Side-chain edits in a minibinder against a Rathayibacter ChrR-like cupin domain-containing protein

Target: MLNQSEHSVPVLFRTLANGGFGESALTFEPLTSDGRSGVEIHRLYTAAETGGSAAAVVRYLPGATAKTHRHTGHELIYVVSGELETEAGRHPAGSLLSLSPDSVHTPRSPLGCLALVVWEKAVQPL

Starting binder: GKESLASLLEELERATDEREFRRAVREAFRFLFDMVKSFLKNNPSGHVFSPDDPDDSDPLAAAIAALEIILEIIIDFEERRRRRR

In silico complex, binder last:
């Protein structure tokens, strides 16, 4: 076991940190549900495929917003680049958000951001 | 079998077709999700780790490192897939 001074957040994406996240390799499509504006998604796997869980890379263009919405399951959001705003404040690149079931949030991104999102139980469109 | 985050990441790196890759990604995220939930079980409103708060350097840092590795592997796989015919 290392001493109490061990560092916990090494830089693992130096290539990505140079402004080259590599999103050109991803295929984004508009995500307009929940009143979203300026939001795009690259799906990694979907609730239709898994029966519940899903994961995606979500791109918020500068000024992107979404309406307040409620999650039915646990959700993880890792901010890859840029900044995501929620009721809890501003979350720059490197931030990890863990949203409990039935939580409500109203995301926006005035500066734009890219986020990895993992849903334990993806909300199906109504 | 000996299932660990390291072995799941190795499986993900070795995946060569899209079906195998998607299964490996899902399994890695499930493991990571369970790890984060176990850490945060006493936080009903959620938890935010920020790079501007160095006091969040404990087990969540391991989860962040894993997320970054998984994302890099995903990008590499997608780049190789798009370069194929």
């Amino acid at each position: 076991m290392l001493n109490q001074s061990e560092h916990s957040v090494p830089v693992l994406f130096r290539t990505l940190a140079n402004g080259g996240f590599g999103e050109s390799a991803l295929t984004f499509e508009p995500l307009t549900s929940d009143g979203r504006s300026g939001v795009e998604i690259h799906r990694l796997y979907t609730a239709a495929e898994t029966g519940g869980s899903a994961a995606a890379v979500v791109r918020y263009l500068p000024g992107a917003t979404a309406k307040t919405h409620r999650h039915t399951g646990h959700e993880l959001i890792y901010v890859v680049s840029g900044e995501l705003e929620t009721e809890a404040g501003r979350h720059p690149a490197g931030s990890l958000l863990s949203l409990s079931p039935d939580s409500v949030h109203t995301p926006r991104s005035p500066l734009g951001c890219l986020a990895l999102v993992v849903w334990e139980k993806a909300v199906q469109p109504l | 079998g000996k299932e660990s985050l390291a072995s799941l990441l190795e499986e993900l790196e070795r995946a060569t077709d899209e079906r195998e890759f998607r299964r490996a990604v899902r399994e890695a995220f499930r493991f990571l999700f369970d790890m984060v939930k176990s850490f945060l079980k006493n936080n009903p409103s959620g938890h935010v780790f920020s790079p501007d708060d160095p006091d969040d350097s404990d087990p969540l840092a391991a989860a962040i490192a894993a997320l970054e590795i998984i994302l890099e592997i995903i990008i590499d796989f997608e780049e190789r897939r798009r370069r194929r015919r």

The site is a largely nonpolar face of the target's strands, including Y45, L76, Y78, V80, L96 and V118, bordered by short helices and loops. The 85-residue binder covers it with helices 2 and 4 and a short strand. All structures and outcomes are computed, and none has been confirmed by experiment. Edits always refer to binder residues, and the starting binder is the initial lead.

Trial 1. F49M+E72I. Strand residue F49 lies against target L96 and shares a backbone hydrogen bond with it; E72, in helix 4, grazes target L12 and F13. The mutant is predicted to be affinity-neutral. M49 only brushes target G94 and I72 has no lasting partner, suggesting that the old contacts contribute little. Neither edit is kept.

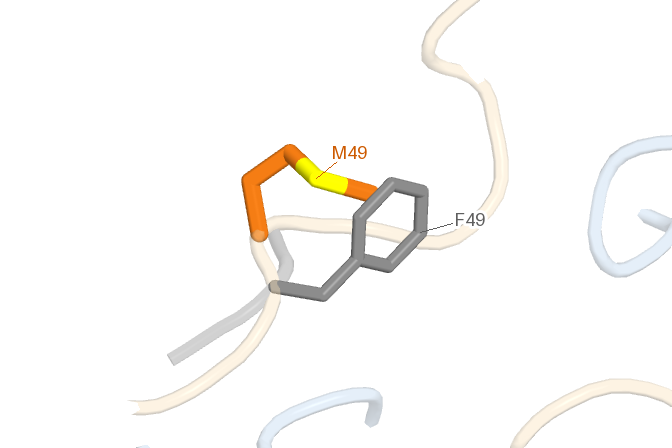
F49M, with the old binder overlaid on the new pose, the old side chain gray and the new orange; target residues, blue in close-ups, are too distant to appear. The close-ups each come from a single predicted structure, whose polar contacts are dashed; the text follows the consensus of the predictions, so the two can differ.

Trial 2. F29Y+L71I. F29, in helix 2, contacts target Y45, A55, L116 and V118; L71, in helix 4, contacts target F13 and V80. In the model, the pair appears to compromise binding and is dropped. Y29 loses target Y45, while I71 trades target F13 for F21 and L116. A hydroxyl may suit this nonpolar patch poorly, although the branched isoleucine could equally be responsible.

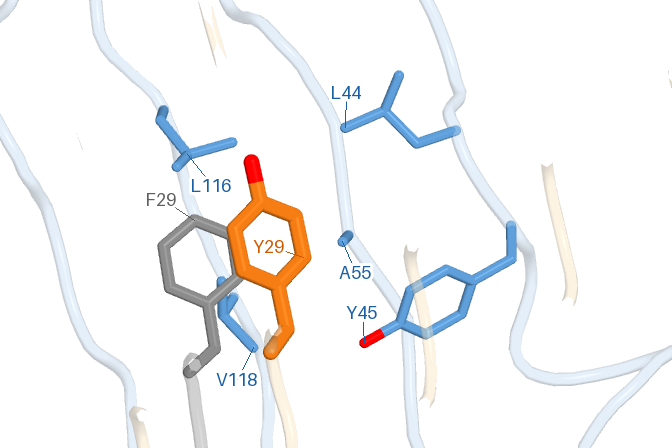
F29Y with target L44, Y45, A55, L116 and V118.

Trial 3. F33M+I64F. F33, in helix 2, spans target H74 to L76 and V118 to E120; I64, in helix 4, rests on target Y78 and L96. Predicted affinity increases relative to the current lead. M33 gives up target E75 and W119, F64 keeps the same partners, and binder R26 gains a hydrogen bond to the target T50 backbone. Flexible methionine may fit more easily, or the new ring may cover target Y78 better. The variant becomes the current lead.

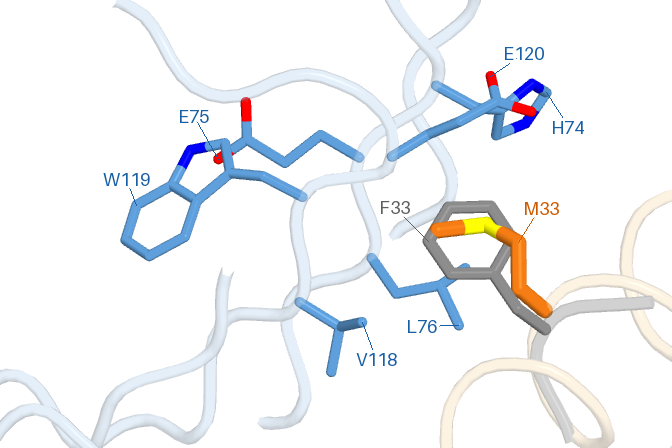
F33M with target H74, E75, L76, V118, W119 and E120.

Trial 4. G46A+F49V. In the current lead, loop residue G46 skims target S98, and F49 skims target G94 and S95. Given these edits, the binder will likely bind no differently. A46 has no persistent contact, and V49 makes the backbone hydrogen bond to target L96, which needs no particular side chain. The lead stands.

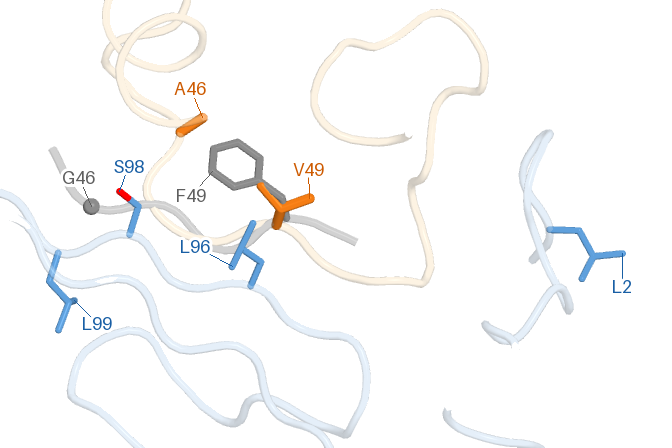
G46A+F49V with target L2, L96, S98 and L99.

Trial 5. F29L+E72Q. F29 sits among target Y45, A55, L116 and V118, and E72 lightly touches target F13. The computed classification is affinity-enhancing. L29 retains only target V118 and Q72 has no regular partner, but binder V25 now reaches target L44 and binder L71 regains target V80. A smaller residue at 29 may let both helices settle, though removing the charge at 72 could also matter. This becomes the current lead.

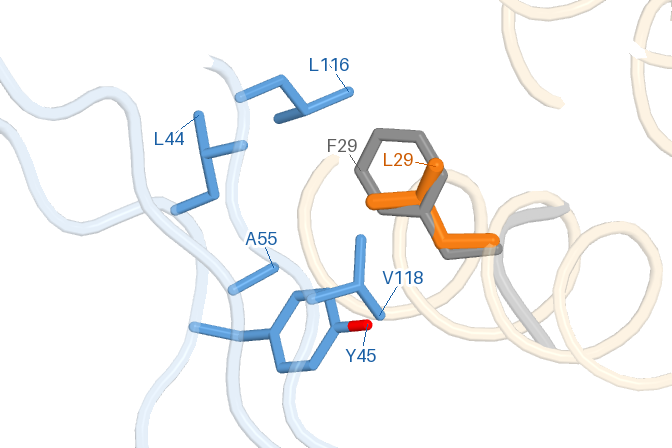
F29L with target L44, Y45, A55, L116 and V118.

Trial 6. V36A+Q72P. V36, in helix 2, meets target L76, whereas Q72 has no consistent contact. By the prediction, the edits appear to weaken binding and are discarded. A36 still reaches target L76 and P72 stays unengaged, but binder V25 loses target L44 and binder E78 loses target H42. Proline may distort helix 4, and alanine offers less nonpolar surface.

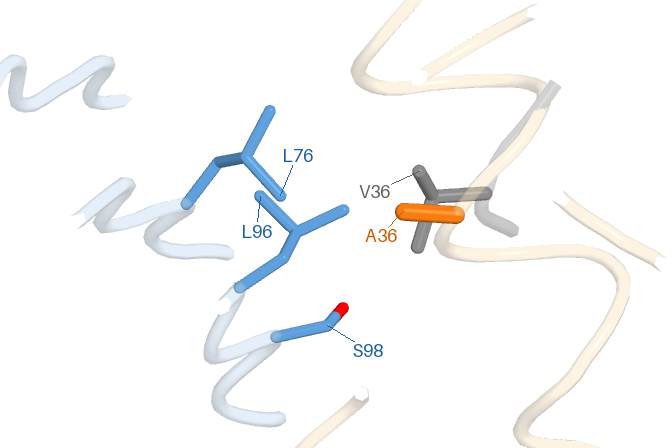
V36A with target L76, L96 and S98.

Trial 7. V36Q+Q72F. Again V36 starts against target L76, with Q72 free. Modelled affinity falls far below that of the current lead, which is retained. Q36 remains beside target L76 and F72 reaches target L12 and L16, but binder M33 loses target L76, and binder R22 and E78 also lose contacts. A polar amide in a nonpolar spot, or a bulky ring wedged against the target helix, could unseat its neighbors.

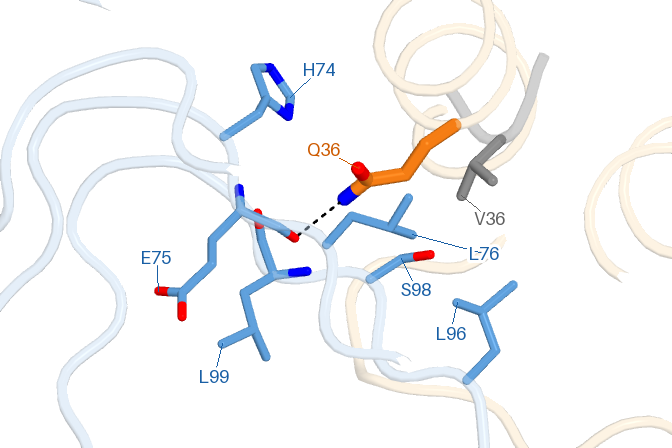
V36Q with target H74, E75, L76, L96, S98 and L99.

Trial 8. E68V+I69L. In helix 4, E68 lies against target Y78 and hydrogen-bonds to it; I69 has no fixed partner. This mutant is classed as affinity-neutral in the prediction. The binder repositions, bringing V68 against target L12 and F13 and L69 just within reach of L12. Nonpolar contact may offset the lost hydrogen bond. Neither edit is adopted.

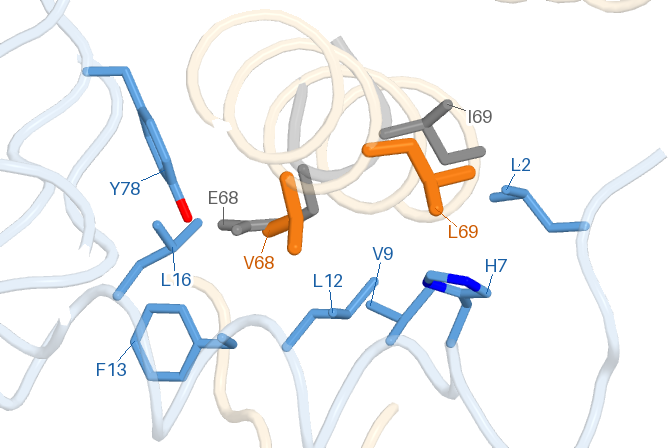
E68V+I69L with target L12, F13, L16 and Y78 among the residues drawn.

Trial 9. F64Y+E79Q. F64 covers target Y78 and L96, and E79, in helix 4, touches target A25. As modelled, the pair appears neutral and is not kept. Both new residues preserve those contacts, suggesting that position 64 has room for a hydroxyl and that position 79 does not need its charge.

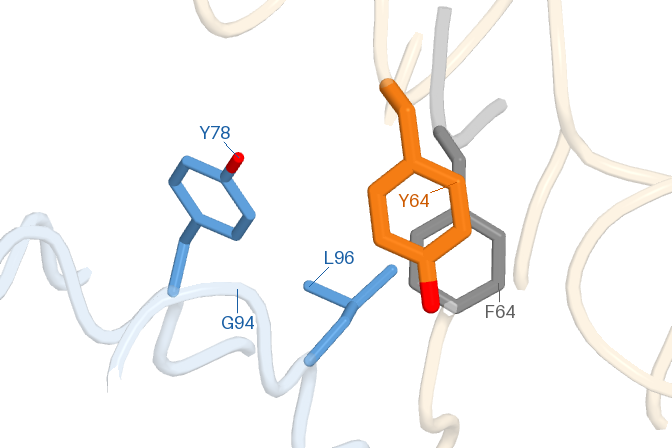
F64Y with target Y78, G94 and L96.

Trial 10. E13K+L71F. E13, in helix 1, lies outside the interface; L71 contacts target F21, Y78, V80 and L116. Predicted affinity matches the current lead, which stays. K13 remains unengaged, while F71 keeps target F21 and V80 and exchanges the others for V57 and L114. The ring seems to fit, perhaps at a cost, since binder R22, V25 and I75 lose contacts.

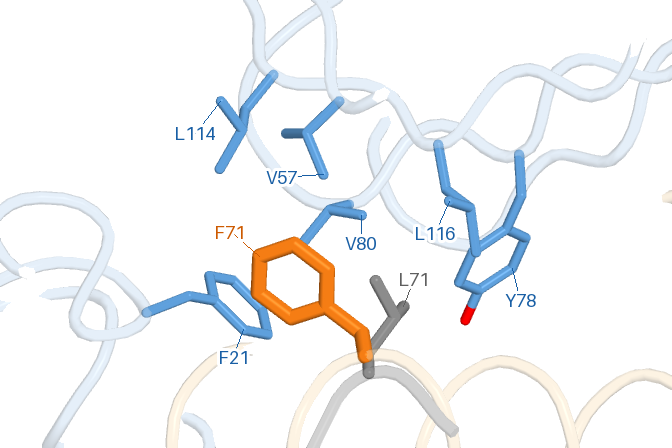
L71F with target F21, V57, Y78, V80, L114 and L116.

Trial 11. E13K+V48A. E13 has no target partner, and strand residue V48 touches target H91. With these edits, the binder is expected to bind about as well. Neither new residue holds a contact, so the valine's contribution is probably small. The lead is unchanged.

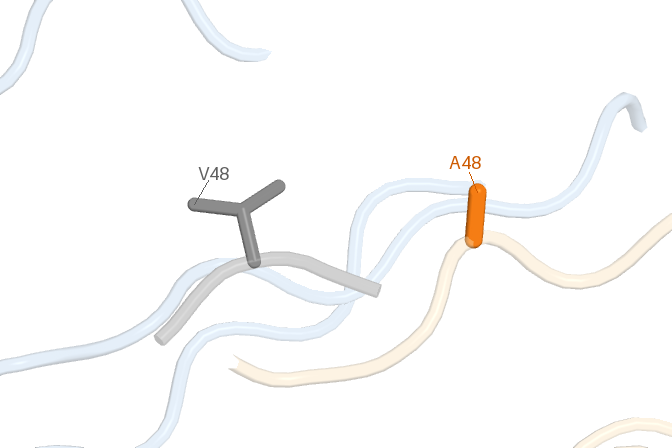
V48A, with the old binder overlaid on the new pose and no target residue near enough to draw.

Trial 12. V25L+R26W. In helix 2, V25 contacts target L44 and Y45, and R26 lies along target Y45 and T50. The predicted class is affinity-neutral. Both replacements keep the same partners, so tryptophan can probably stand in for arginine's long side chain without adding much. Neither is carried forward.

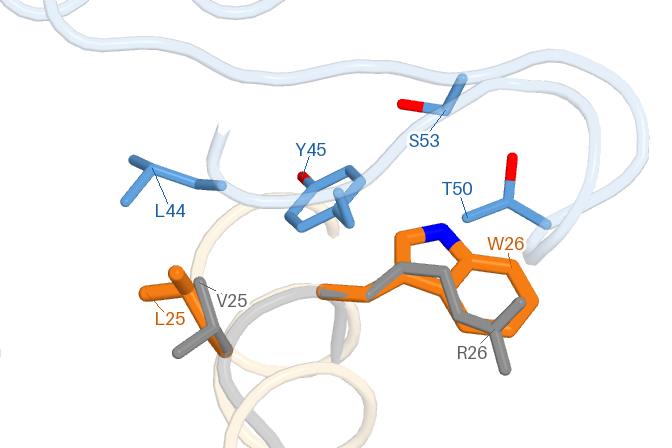
V25L+R26W with target L44, Y45, T50 and S53.

Trial 13. P51K+I74T. Loop residue P51 rests against target G94, and I74, in helix 4, against target L44. The computation suggests that these edits boost binding. K51 adds a backbone hydrogen bond to target G94, while T74 only grazes target L26 and L44. Unlike proline, lysine has a backbone NH, which may extend the strand pairing, although the smaller threonine could also help. The variant becomes the current lead.

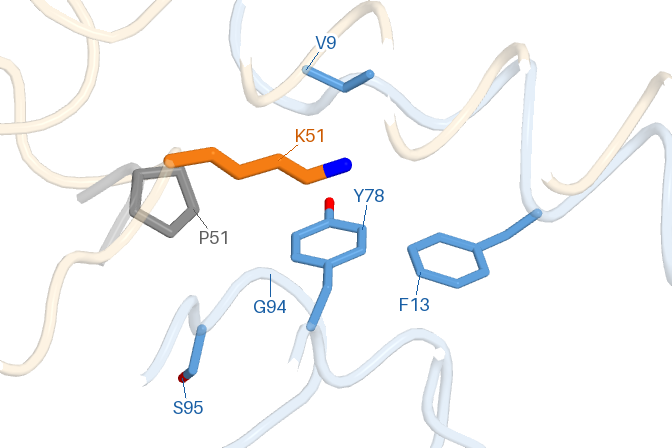
P51K with target V9, F13, Y78, G94 and S95.

Trial 14. R26W+T74F. R26 contacts target Y45 and T50 and hydrogen-bonds to the T50 backbone; T74 brushes target L26 and L44. Computed affinity decreases relative to the current lead, and the pair is dropped. W26 hydrogen-bonds to target S53 instead, and F74 presses against target L26, H42 and L44, while binder L71 loses target V80 and binder E78 loses target H42. Since R26W was tolerated in trial 12, crowding by F74 is the likelier cause.

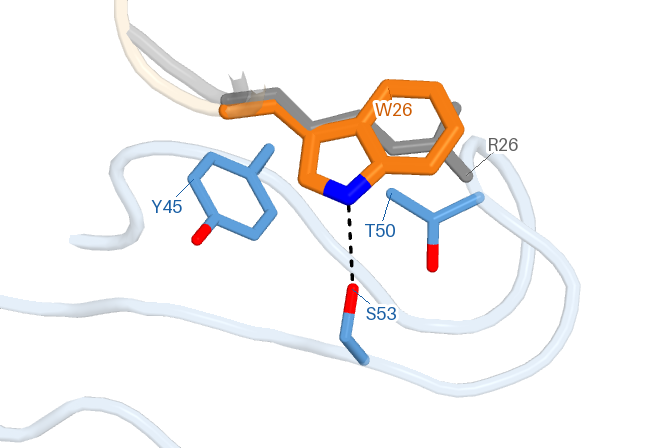
R26W with target Y45, T50 and S53.

Trial 15. R22E+S50Y. R22, in helix 2, forms a salt bridge with target E49, and strand residue S50 skims target G94. So edited, the binder is predicted to bind much as before. E22 touches target Y45 but sits near the like-charged E49, and Y50 meets target S95. The salt bridge may be worth little, or the new contacts may compensate. The lead stands.

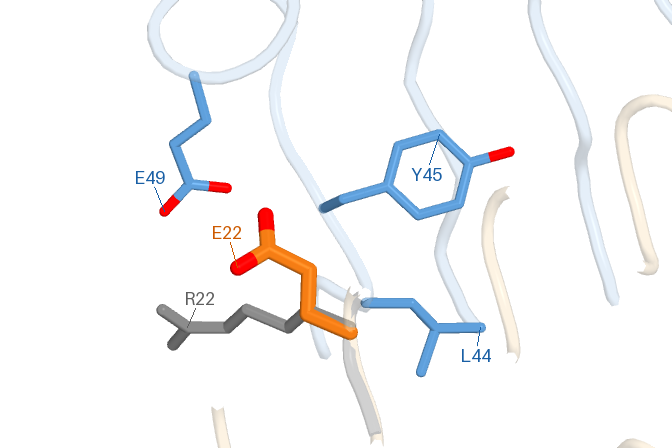
R22E with target L44, Y45 and E49.

Trial 16. E68H+L71E. E68 hydrogen-bonds to target Y78, and L71 sits against target V80. The mutant is predicted to be strongly affinity-reducing and is discarded. The binder moves, H68 holds no contact, and E71 scarcely reaches target V80. Because trial 8 tolerated losing the Y78 hydrogen bond, the likelier problem is a carboxylate facing a nonpolar patch.

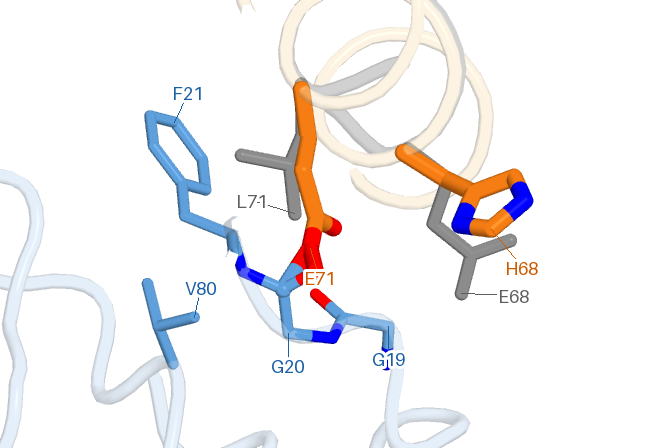
E68H+L71E, with the old binder overlaid on the new pose, beside target G19, G20, F21 and V80.

The best design, from trial 13, carries F29L+F33M+P51K+I64F+E72Q+I74T. It is predicted to bind far better than the starting binder, with a confidently modelled interface.

Final binder: GKESLASLLEELERATDEREFRRAVREALRFLMDMVKSFLKNNPSGHVFSKDDPDDSDPLAAAFAALEIILQITIDFEERRRRRR

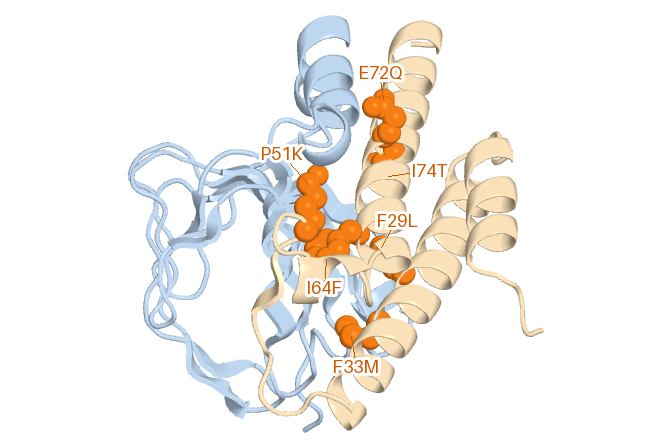
The final complex, with the target pale blue, the binder pale orange and side chains that differ from the start as orange spheres.

The edits came in pairs, so preferences at single positions remain inferences. In helix 2, the predictions favor moderate nonpolar side chains: leucine at 29 against target V118, methionine at 33 between target H74, L76 and V118, and valine at 36 against target L76. In helix 4, they favor an aromatic ring at 64 over target Y78 and L96, and a hydrophobic residue, leucine or phenylalanine, at 71 against target V80.

Binder positions 47, 49 and 51 pair through their backbones with target S98, L96 and G94. Side chains at 48 to 50 seem to matter little, while 51 appears to do better without proline. At the rim, binder R22 and K37 form salt bridges with target E49 and E120, though the first seems dispensable and the second is untested.

The predictions disfavor variants with a charge at 71, tyrosine at 29, alanine or glutamine at 36, proline or phenylalanine at 72, or phenylalanine at 74. Fit appears to count for more than added contact on this target.